# Designing a nanobody against an odorant-binding protein

The target is an odorant-binding protein from Pseudococcidae: MFKLTSLILLFCVSTHVFADDIPEELKEMIKNLHNQCVGETGVSEAAIADANNGKFNGEESLKCYMKCLMASVGIIDDDGVFDGEAFVDLLPNSMKSHGEKLVKACKPEGSNACDVAYNLNLCNYNLDPSKYTLY

The starting nanobody, numbered sequentially along its chain: QVQLQESGGGLVQPGGSLRLSCAASGLTAKWYLMSWYRQAPGKERELVATTGFGLKSSQYADSVKGRFTISRDNAKNTVSLQMNSLKPEDTAVYYCNLFLRDDDGLKQYWGQGTQVTVSS

Backbone model:
Amino acid sequence: MFKLTSLILLFCVSTHVFADDIPEELKEMIKNLHNQCVGETGVSEAAIADANNGKFNGEESLKCYMKCLMASVGIIDDDGVFDGEAFVDLLPNSMKSHGEKLVKACKPEGSNACDVAYNLNLCNYNLDPSKYTLY
Amino acid sequence: QVQLQESGGGLVQPGGSLRLSCAASGLTAKWYLMSWYRQAPGKERELVATTGFGLKSSQYADSVKGRFTISRDNAKNTVSLQMNSLKPEDTAVYYCNLFLRDDDGLKQYWGQGTQVTVSS
């Protein structure tokens, strides 16, 4: 069995051109975080898929889902403080220049942490849609 | 080479407290994320709390906010989880998790787990 079955569980996974595929062990972590954050926020799977195609619906459930994922890997806190250095450190080497561009161009603005996460995700998408993935 | 050692689990009555600890050895990475996960019988493993190296505050699952506190001692590469006001639904095996990136890619390490049982 190829890794295709693991990709189905992640939904709209962007294809990578390089060998920086997500290791199998981390796919289980991502699946667990996806399920946990869907359960905590009530976001629909359709809204997640739509965001990967550039349709950001602006609903609170989607905003807080994005915050839940980012916070779960330690790059945003409950006050909406974004750790750009941690974000770039998490990226594979092939993505680090994109990450630096994001940190420079996208300001962590919003009235709460969910708004900040949403605005960062939208800004990231607009920088380069081909490099955006919401798990 | 990297090893995680958990301690502090046990049996406690509802409303009680426990403090879990996890020490990392063999760690050479400059940046790393330490987290606590838990898994109850028949359920998927869930993230409980996480703290990033540079963040001032930490992330918690909604079910534990206000009751649990994660703390980090960078000098000893140790993370702790103070668990207050424990409920029967907190019963699970608690796992320490370390996540880092090095020159060879993303790496993830798990402890062996420590049982927490909240029961009369």

None of these binders has been made or tested; all structures and binding effects are predictions.

## CDR2 and the neighbouring loops

Trial 1. In the binder's CDR1, Trp31 rests against target Ala86, Asp89 and Leu90. In CDR2, Gly52 grazes target Gly74, and Leu55 touches Gly74 and Asp83. Do Trp31Phe, Gly52Arg and Leu55Asn make a weaker binder?

Result: No, predicted binding is about the same, and the starting design stays. Arg52 forms a salt bridge with target Asp83, but Phe31 and Asn55 largely lose contact. Gain and loss may cancel.

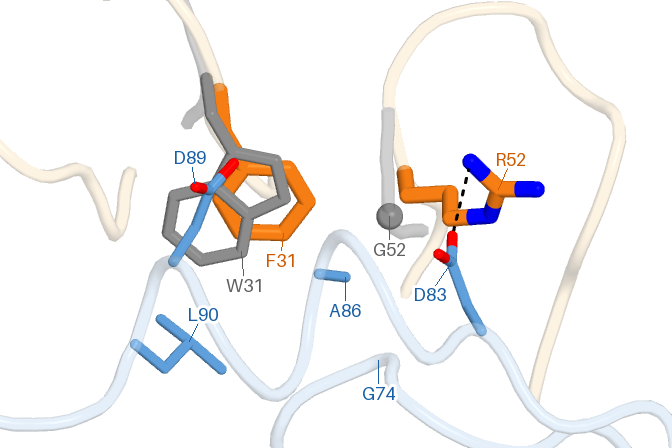
Trp31Phe and Gly52Arg near target Gly74, Asp83 and Asp89, with old side chains gray, new ones orange and target residues blue. Here and below, any dashes link polar atoms that lie close in one sampled model; only those that persist from model to model count as bonds in the text.

Trial 2. Binder Leu55 sits against target Gly74 and Asp83, and CDR3's Leu106 against target Leu26. Do Leu55Glu and Leu106Phe help or harm?

Result: They harm predicted binding and are dropped. No reliable binding arrangement emerges, though repulsion between Glu55 and target Asp83 is plausible.

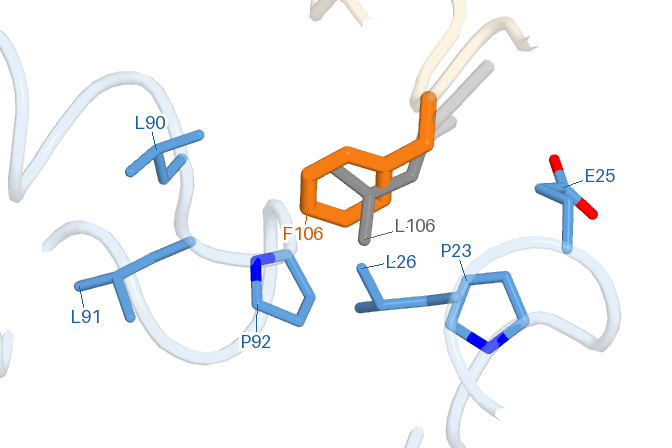
Leu106Phe with target Pro23, Leu26 and Leu90.

Trial 3. Leu55Glu returns, now with Phe99Ser, which replaces a CDR3 ring lying on target Leu26, Met29 and Leu90. Is binding increased, decreased or unchanged?

Result: Greatly decreased, by prediction. The placement is uncertain, but small, polar serine would presumably leave that hydrophobic patch uncovered.

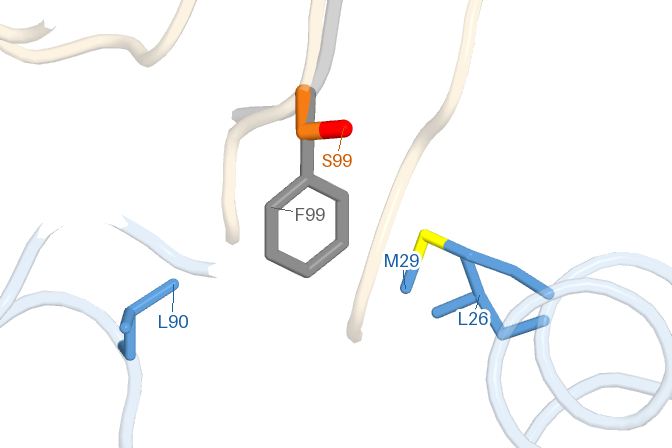
Phe99Ser, overlaid on the earlier pose, with target Leu26, Met29 and Leu90.

Trial 4. Leu55Tyr changes the contact with target Gly74 and Asp83, and Gln108Tyr changes a CDR3 contact with target Leu26. Do they help or hurt?

Result: They hurt predicted binding, so the starting design remains. Either ring may be too bulky, but no dependable model shows which.

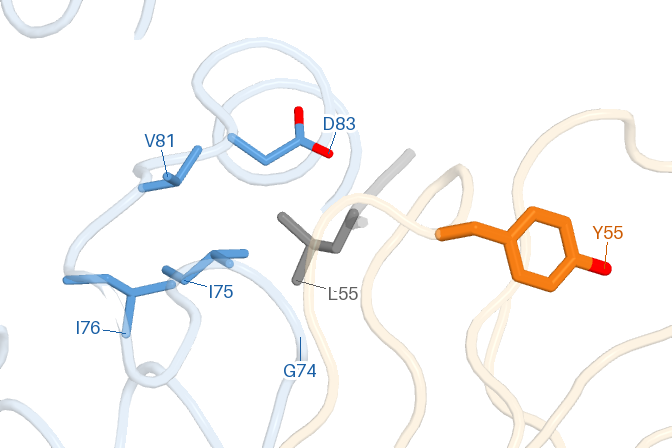
Leu55Tyr, overlaid on the earlier pose, with target Gly74, Ile76 and Asp83.

Trial 5. In CDR2, Gly54 brushes target Asp83 and Ser57 hydrogen-bonds to target Asp77. Do Gly54Ser and Ser57Lys weaken binding?

Result: No, predicted binding is stronger, and both carry forward. Ser54 hydrogen-bonds to target Asp83, while Lys57 lies along Asp77 and forms a salt bridge with Asp79. A donor and a positive charge both seem suited to this acidic loop.

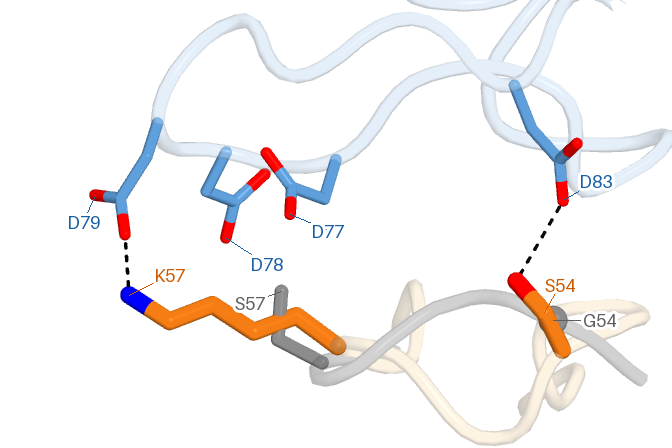
Ser57Lys and Gly54Ser with target Asp77, Asp79 and Asp83.

Trial 6. CDR1's Leu33 touches target Val73, and Lys57 pairs with target Asp79. Do Leu33Ile and Lys57Trp help or harm?

Result: They do great harm to predicted binding and are discarded. The binder has no clear placement. Tryptophan cannot keep the salt bridge, and isoleucine's branching may fit poorly.

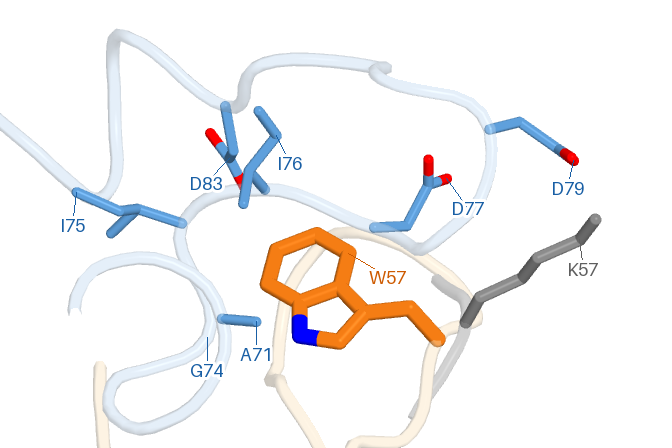
Lys57Trp with target Ile76, Asp77 and Asp79.

## CDR3 and the hydrophobic contacts

Trial 7. Binder Phe99 covers target Leu26, Met29 and Leu90. CDR3's Arg101 hydrogen-bonds to the backbone of target Leu90 and Leu91 and touches Pro92. Do Phe99Leu and Arg101Leu increase binding, decrease it or leave it unchanged?

Result: Predicted binding decreases. The binder docks differently, with Leu99 on target Pro23, Leu26 and Met29, and Leu101 on Pro92 and Met95. Both leave Leu90, suggesting that the original pair helps set the orientation.

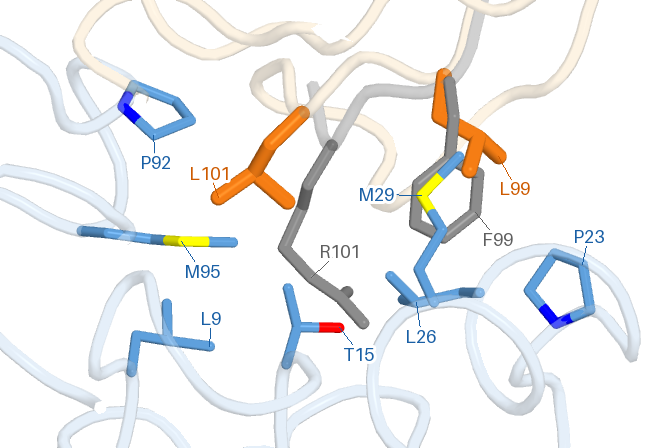
Arg101Leu and Phe99Leu, with the old binder overlaid on the new pose, near target Leu26, Met29, Pro92 and Met95.

Trial 8. CDR2's Phe53 leans on target Ala86 and Leu90, and binder Leu106 on target Leu26. Do Phe53Tyr and Leu106Glu help or hurt?

Result: They badly hurt predicted binding. No trustworthy pose appears, but both add polarity at hydrophobic contacts, which is probably costly.

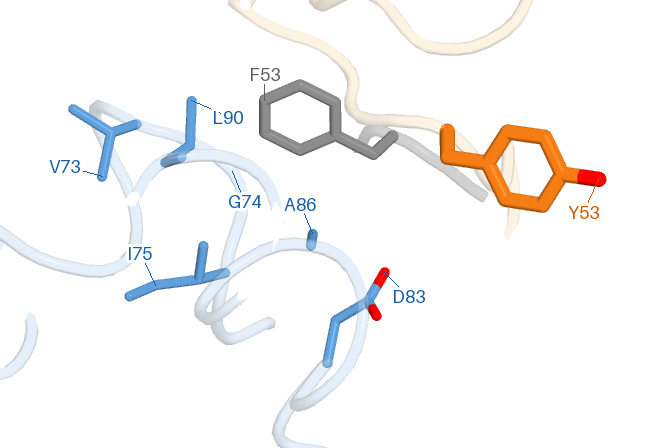
Phe53Tyr, overlaid on the earlier pose, with target Val73, Ala86 and Leu90.

Trial 9. Binder Leu33 meets target Val73, CDR2's Thr50 skims target Ala71 and Ser72, and Leu106 meets target Leu26. Do Leu33Phe, Thr50Asn and Leu106Asp make a weaker binder?

Result: Yes, far weaker in the prediction, so trial 5 remains the best design so far. The pose is unresolved. Crowding at position 33 or a charge against target Leu26 could be responsible.

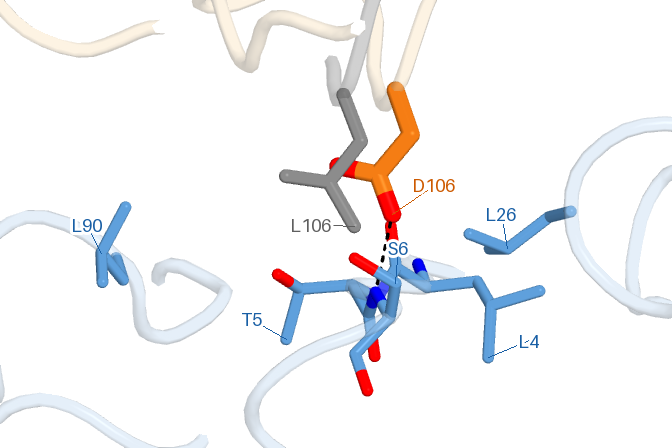
Leu106Asp with target Leu26 and Leu90.

## The target backbone at residues 71–74 and 89–91

Trial 10. Binder Trp31 now touches target Asp89, Thr50 skims Ala71 and Ser72, and Phe53 lies on Ala86 and Leu90. Do Trp31Glu, Thr50Asn and Phe53Trp help or harm?

Result: They help predicted binding, and all are kept. Asn50 hydrogen-bonds to the backbone of target Ala71 and Ser72. Trp53 bonds to the Val73 backbone and retains the hydrophobic contacts, while Glu31 makes no lasting contact. The new backbone bonds likely contribute, and Thr50Asn was evidently not ruinous by itself in trial 9.

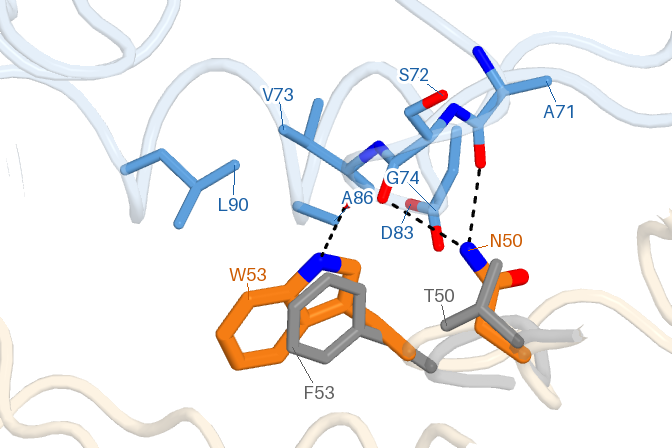
Phe53Trp and Thr50Asn with target Ala71, Ser72, Val73 and Leu90.

Trial 11. Binder Asn50 bonds to the target backbone at Ala71 and Ser72, and Arg101 at Asp89 and Leu91. Leu55 nestles among target Ile75, Ile76, Val81 and Asp83. With Asn50Ala, Leu55Phe and Arg101Gly, is binding increased, decreased or unchanged?

Result: Predicted binding decreases sharply, and the set is dropped. Ala50 and Gly101 lose the hydrogen bonds, and Phe55 retains only target Asp83. The binder shifts, breaking framework bonds to target Asn35 and Gln36, probably because several anchors go at once.

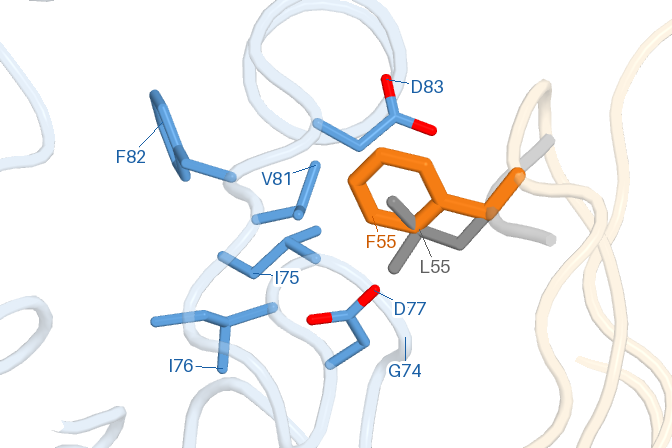
Leu55Phe with target Ile75, Ile76, Val81 and Asp83.

Trial 12. Leu33Ile alters the contact with target Val73, and Arg101Thr replaces the side chain bonded to the target's Asp89 and Leu91 backbone. Do they help or hurt?

Result: They hurt predicted binding severely, leaving no convincing pose. Threonine is probably too short to replace arginine, though Leu33Ile also featured in trial 6's loss.

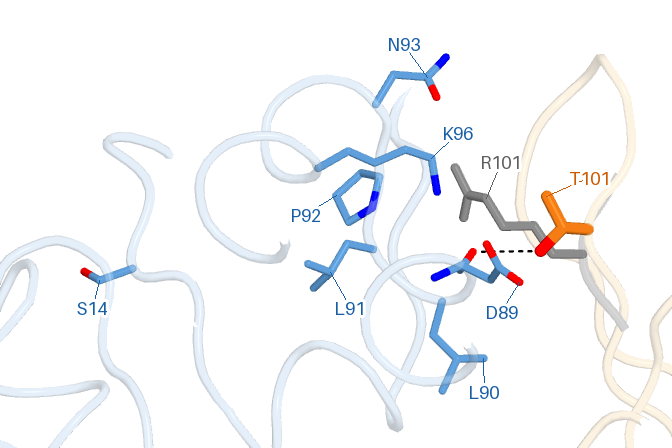
Arg101Thr with target Asp89, Leu91 and Pro92.

Trial 13. Binder Trp53 bonds to the target's Val73 backbone and covers Gly74, Ala86 and Leu90, while Arg101 holds the Asp89 and Leu91 backbone. Do Trp53Val and Arg101Ala weaken binding?

Result: Yes, predicted binding is weaker. Val53 loses contact, Ala101 touches only target Leu90, and Glu31 comes close to the like-charged target Asp89. Both replacements seem to lack the necessary reach.

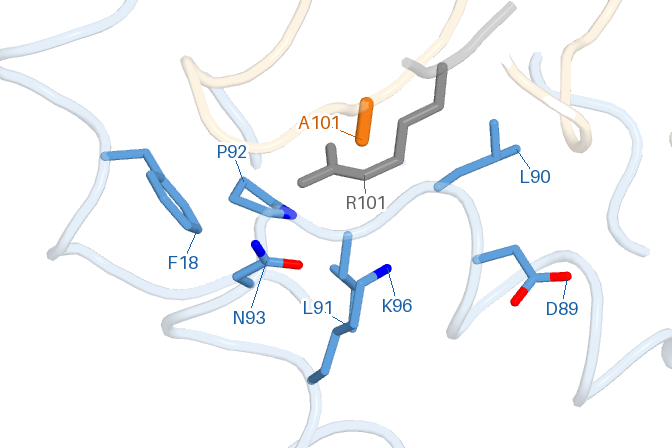
Arg101Ala with target Asp89, Leu90 and Leu91.

Trial 14. Binder Gly52 grazes target Gly74, and Phe99 rests on target Leu26 and Met29. Do Gly52Leu and Phe99Met help or harm?

Result: They harm predicted binding, so trial 10 stands. Leu52 reaches target Gly74, Ile76 and Asp77, but binder Leu55 and Lys57 lose contacts, and Met99 keeps only target Met29. The added leucine may simply displace its neighbours.

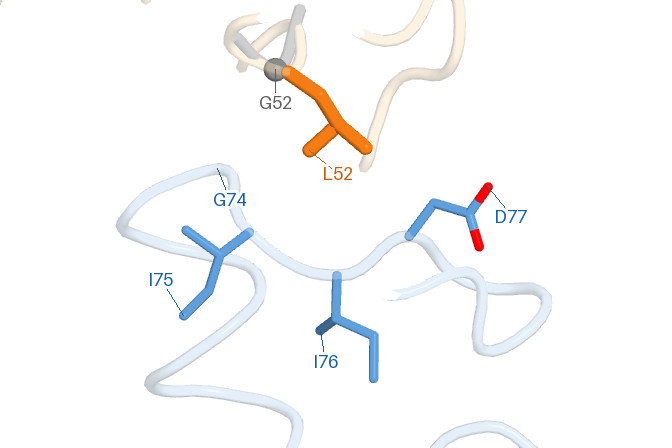
Gly52Leu with target Gly74, Ile76 and Asp77.

Trial 15. Binder Glu31 has no stable partner, while Trp53 bonds to the target's Val73 backbone and lies over Ala86 and Leu90. Do Glu31Thr and Trp53Met increase binding, decrease it or leave it unchanged?

Result: Predicted binding increases, and both carry forward. Thr31 touches target Ala86 and hydrogen-bonds to Asp89. Met53 keeps the hydrophobic contacts, and its backbone bonds to that of target Gly74. Removing an acid near Asp89 may help, as may methionine's flexibility.

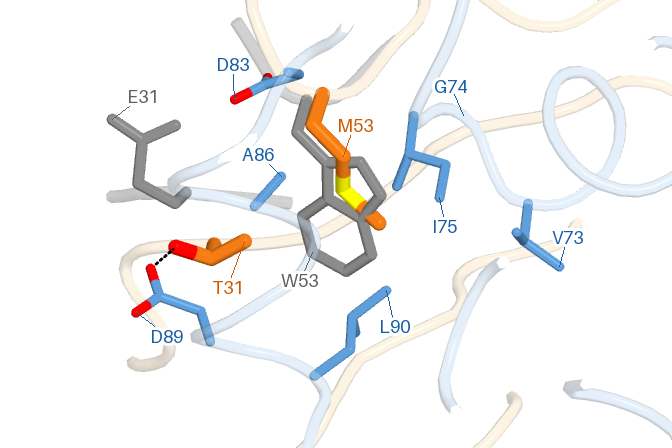
Trp53Met and Glu31Thr with target Gly74, Ala86, Asp89 and Leu90.

## CDR1 and the edges of the interface

Trial 16. Binder Leu33 touches target Val73 and Gly74, whereas CDR3's Asp104 has no steady partner. Do Leu33His and Asp104Arg help or hurt?

Result: They greatly hurt predicted binding and are dropped. His33 keeps only target Val73, Met53 loses its backbone bond, and Phe99 leaves target Leu26. Since Arg104 also makes no steady contact, a poor fit of histidine is the likelier cause.

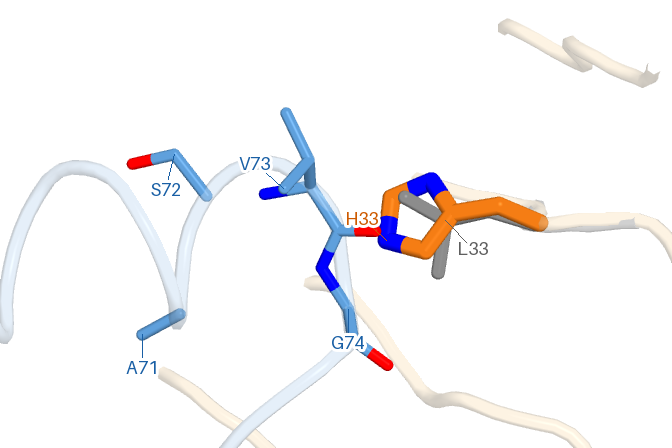
Leu33His with target Ser72, Val73 and Gly74.

Trial 17. CDR2's Ser58 brushes target Asp78. Binder Gln108 bonds to the target's Glu25 backbone and touches Leu26 and Met29. Do Ser58Pro and Gln108Ala make a weaker binder?

Result: No, a stronger one by prediction, and both are kept. Pro58 makes no lasting contact and Ala108 retains only target Leu26. However, framework Tyr37 gains target Met29 and Leu33, and framework Trp110 gains Met29. Alanine may let the framework settle closer, or proline may stiffen CDR2.

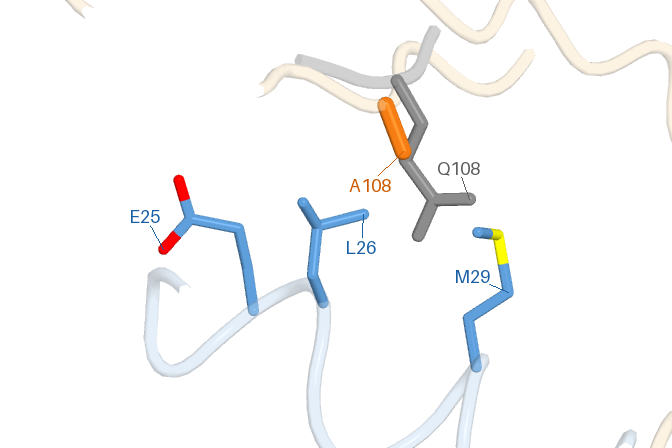
Gln108Ala with target Glu25, Leu26 and Met29.

Trial 18. Binder Thr31 touches target Ala86 and hydrogen-bonds to Asp89, while Ser54 bonds to target Asp83. Do Thr31Tyr and Ser54Asn help or harm?

Result: Neither, really; predicted binding is similar, and they are not kept. Tyr31 bonds to target Glu85 instead, and Asn54 preserves the bonds to Asp83, apparently an even trade.

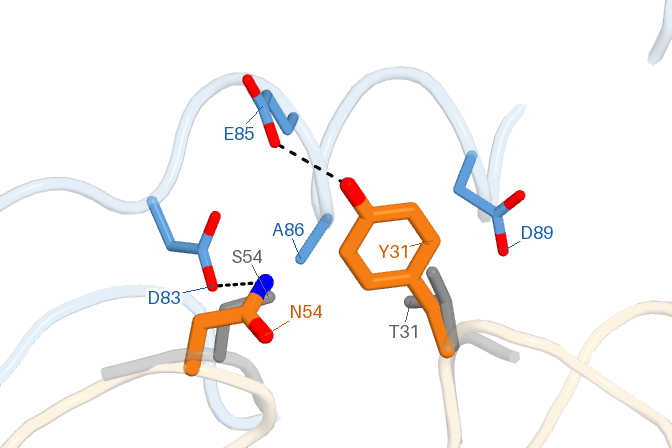
Thr31Tyr and Ser54Asn with target Asp83, Glu85 and Asp89.

## What this target wants

The overall best design comes from trial 17 and is predicted to bind far better than the start. It carries Trp31Thr, Thr50Asn, Phe53Met, Gly54Ser, Ser57Lys, Ser58Pro and Gln108Ala.

Its sequence: QVQLQESGGGLVQPGGSLRLSCAASGLTAKTYLMSWYRQAPGKERELVANTGMSLKKPQYADSVKGRFTISRDNAKNTVSLQMNSLKPEDTAVYYCNLFLRDDDGLKAYWGQGTQVTVSS

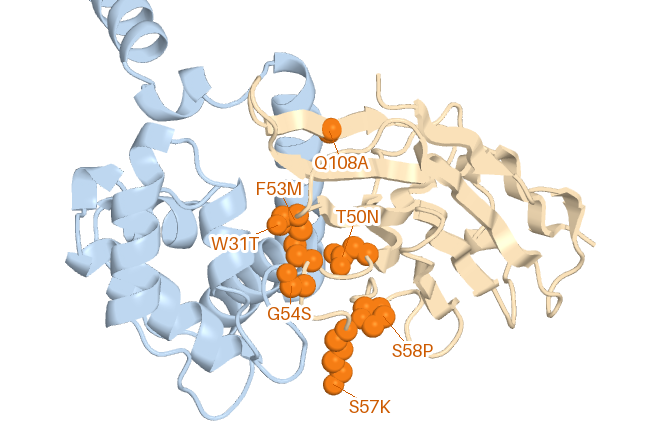
The final complex, with the target pale blue, the binder pale orange and side chains that differ from the start as orange spheres.

Because substitutions always came in groups, each position's role is an inference. The predictions favor hydrophobic cover for target Leu26, Met29, Val73 and Leu90, supplied by binder Leu33, Phe99, Leu106 and a long side chain such as methionine at 53. A small residue at 108 accompanies added framework contact.

They also favor hydrogen bonds to the target's backbone, from binder Asn50 to Ala71 and Ser72, and from Arg101 to Leu90 and Leu91. The target's acidic loop suits lysine at binder position 57, serine or asparagine at 54, and leucine at 55. Position 31 is tolerant, with threonine a good partner for target Asp89.

The predictions argue against acids at binder positions 55 and 106, aromatic rings at 55, and a short side chain at 53. Above all, they favor keeping binder Leu33, Phe99, Arg101 and Leu106, since every trial that replaces one of them lowers predicted binding.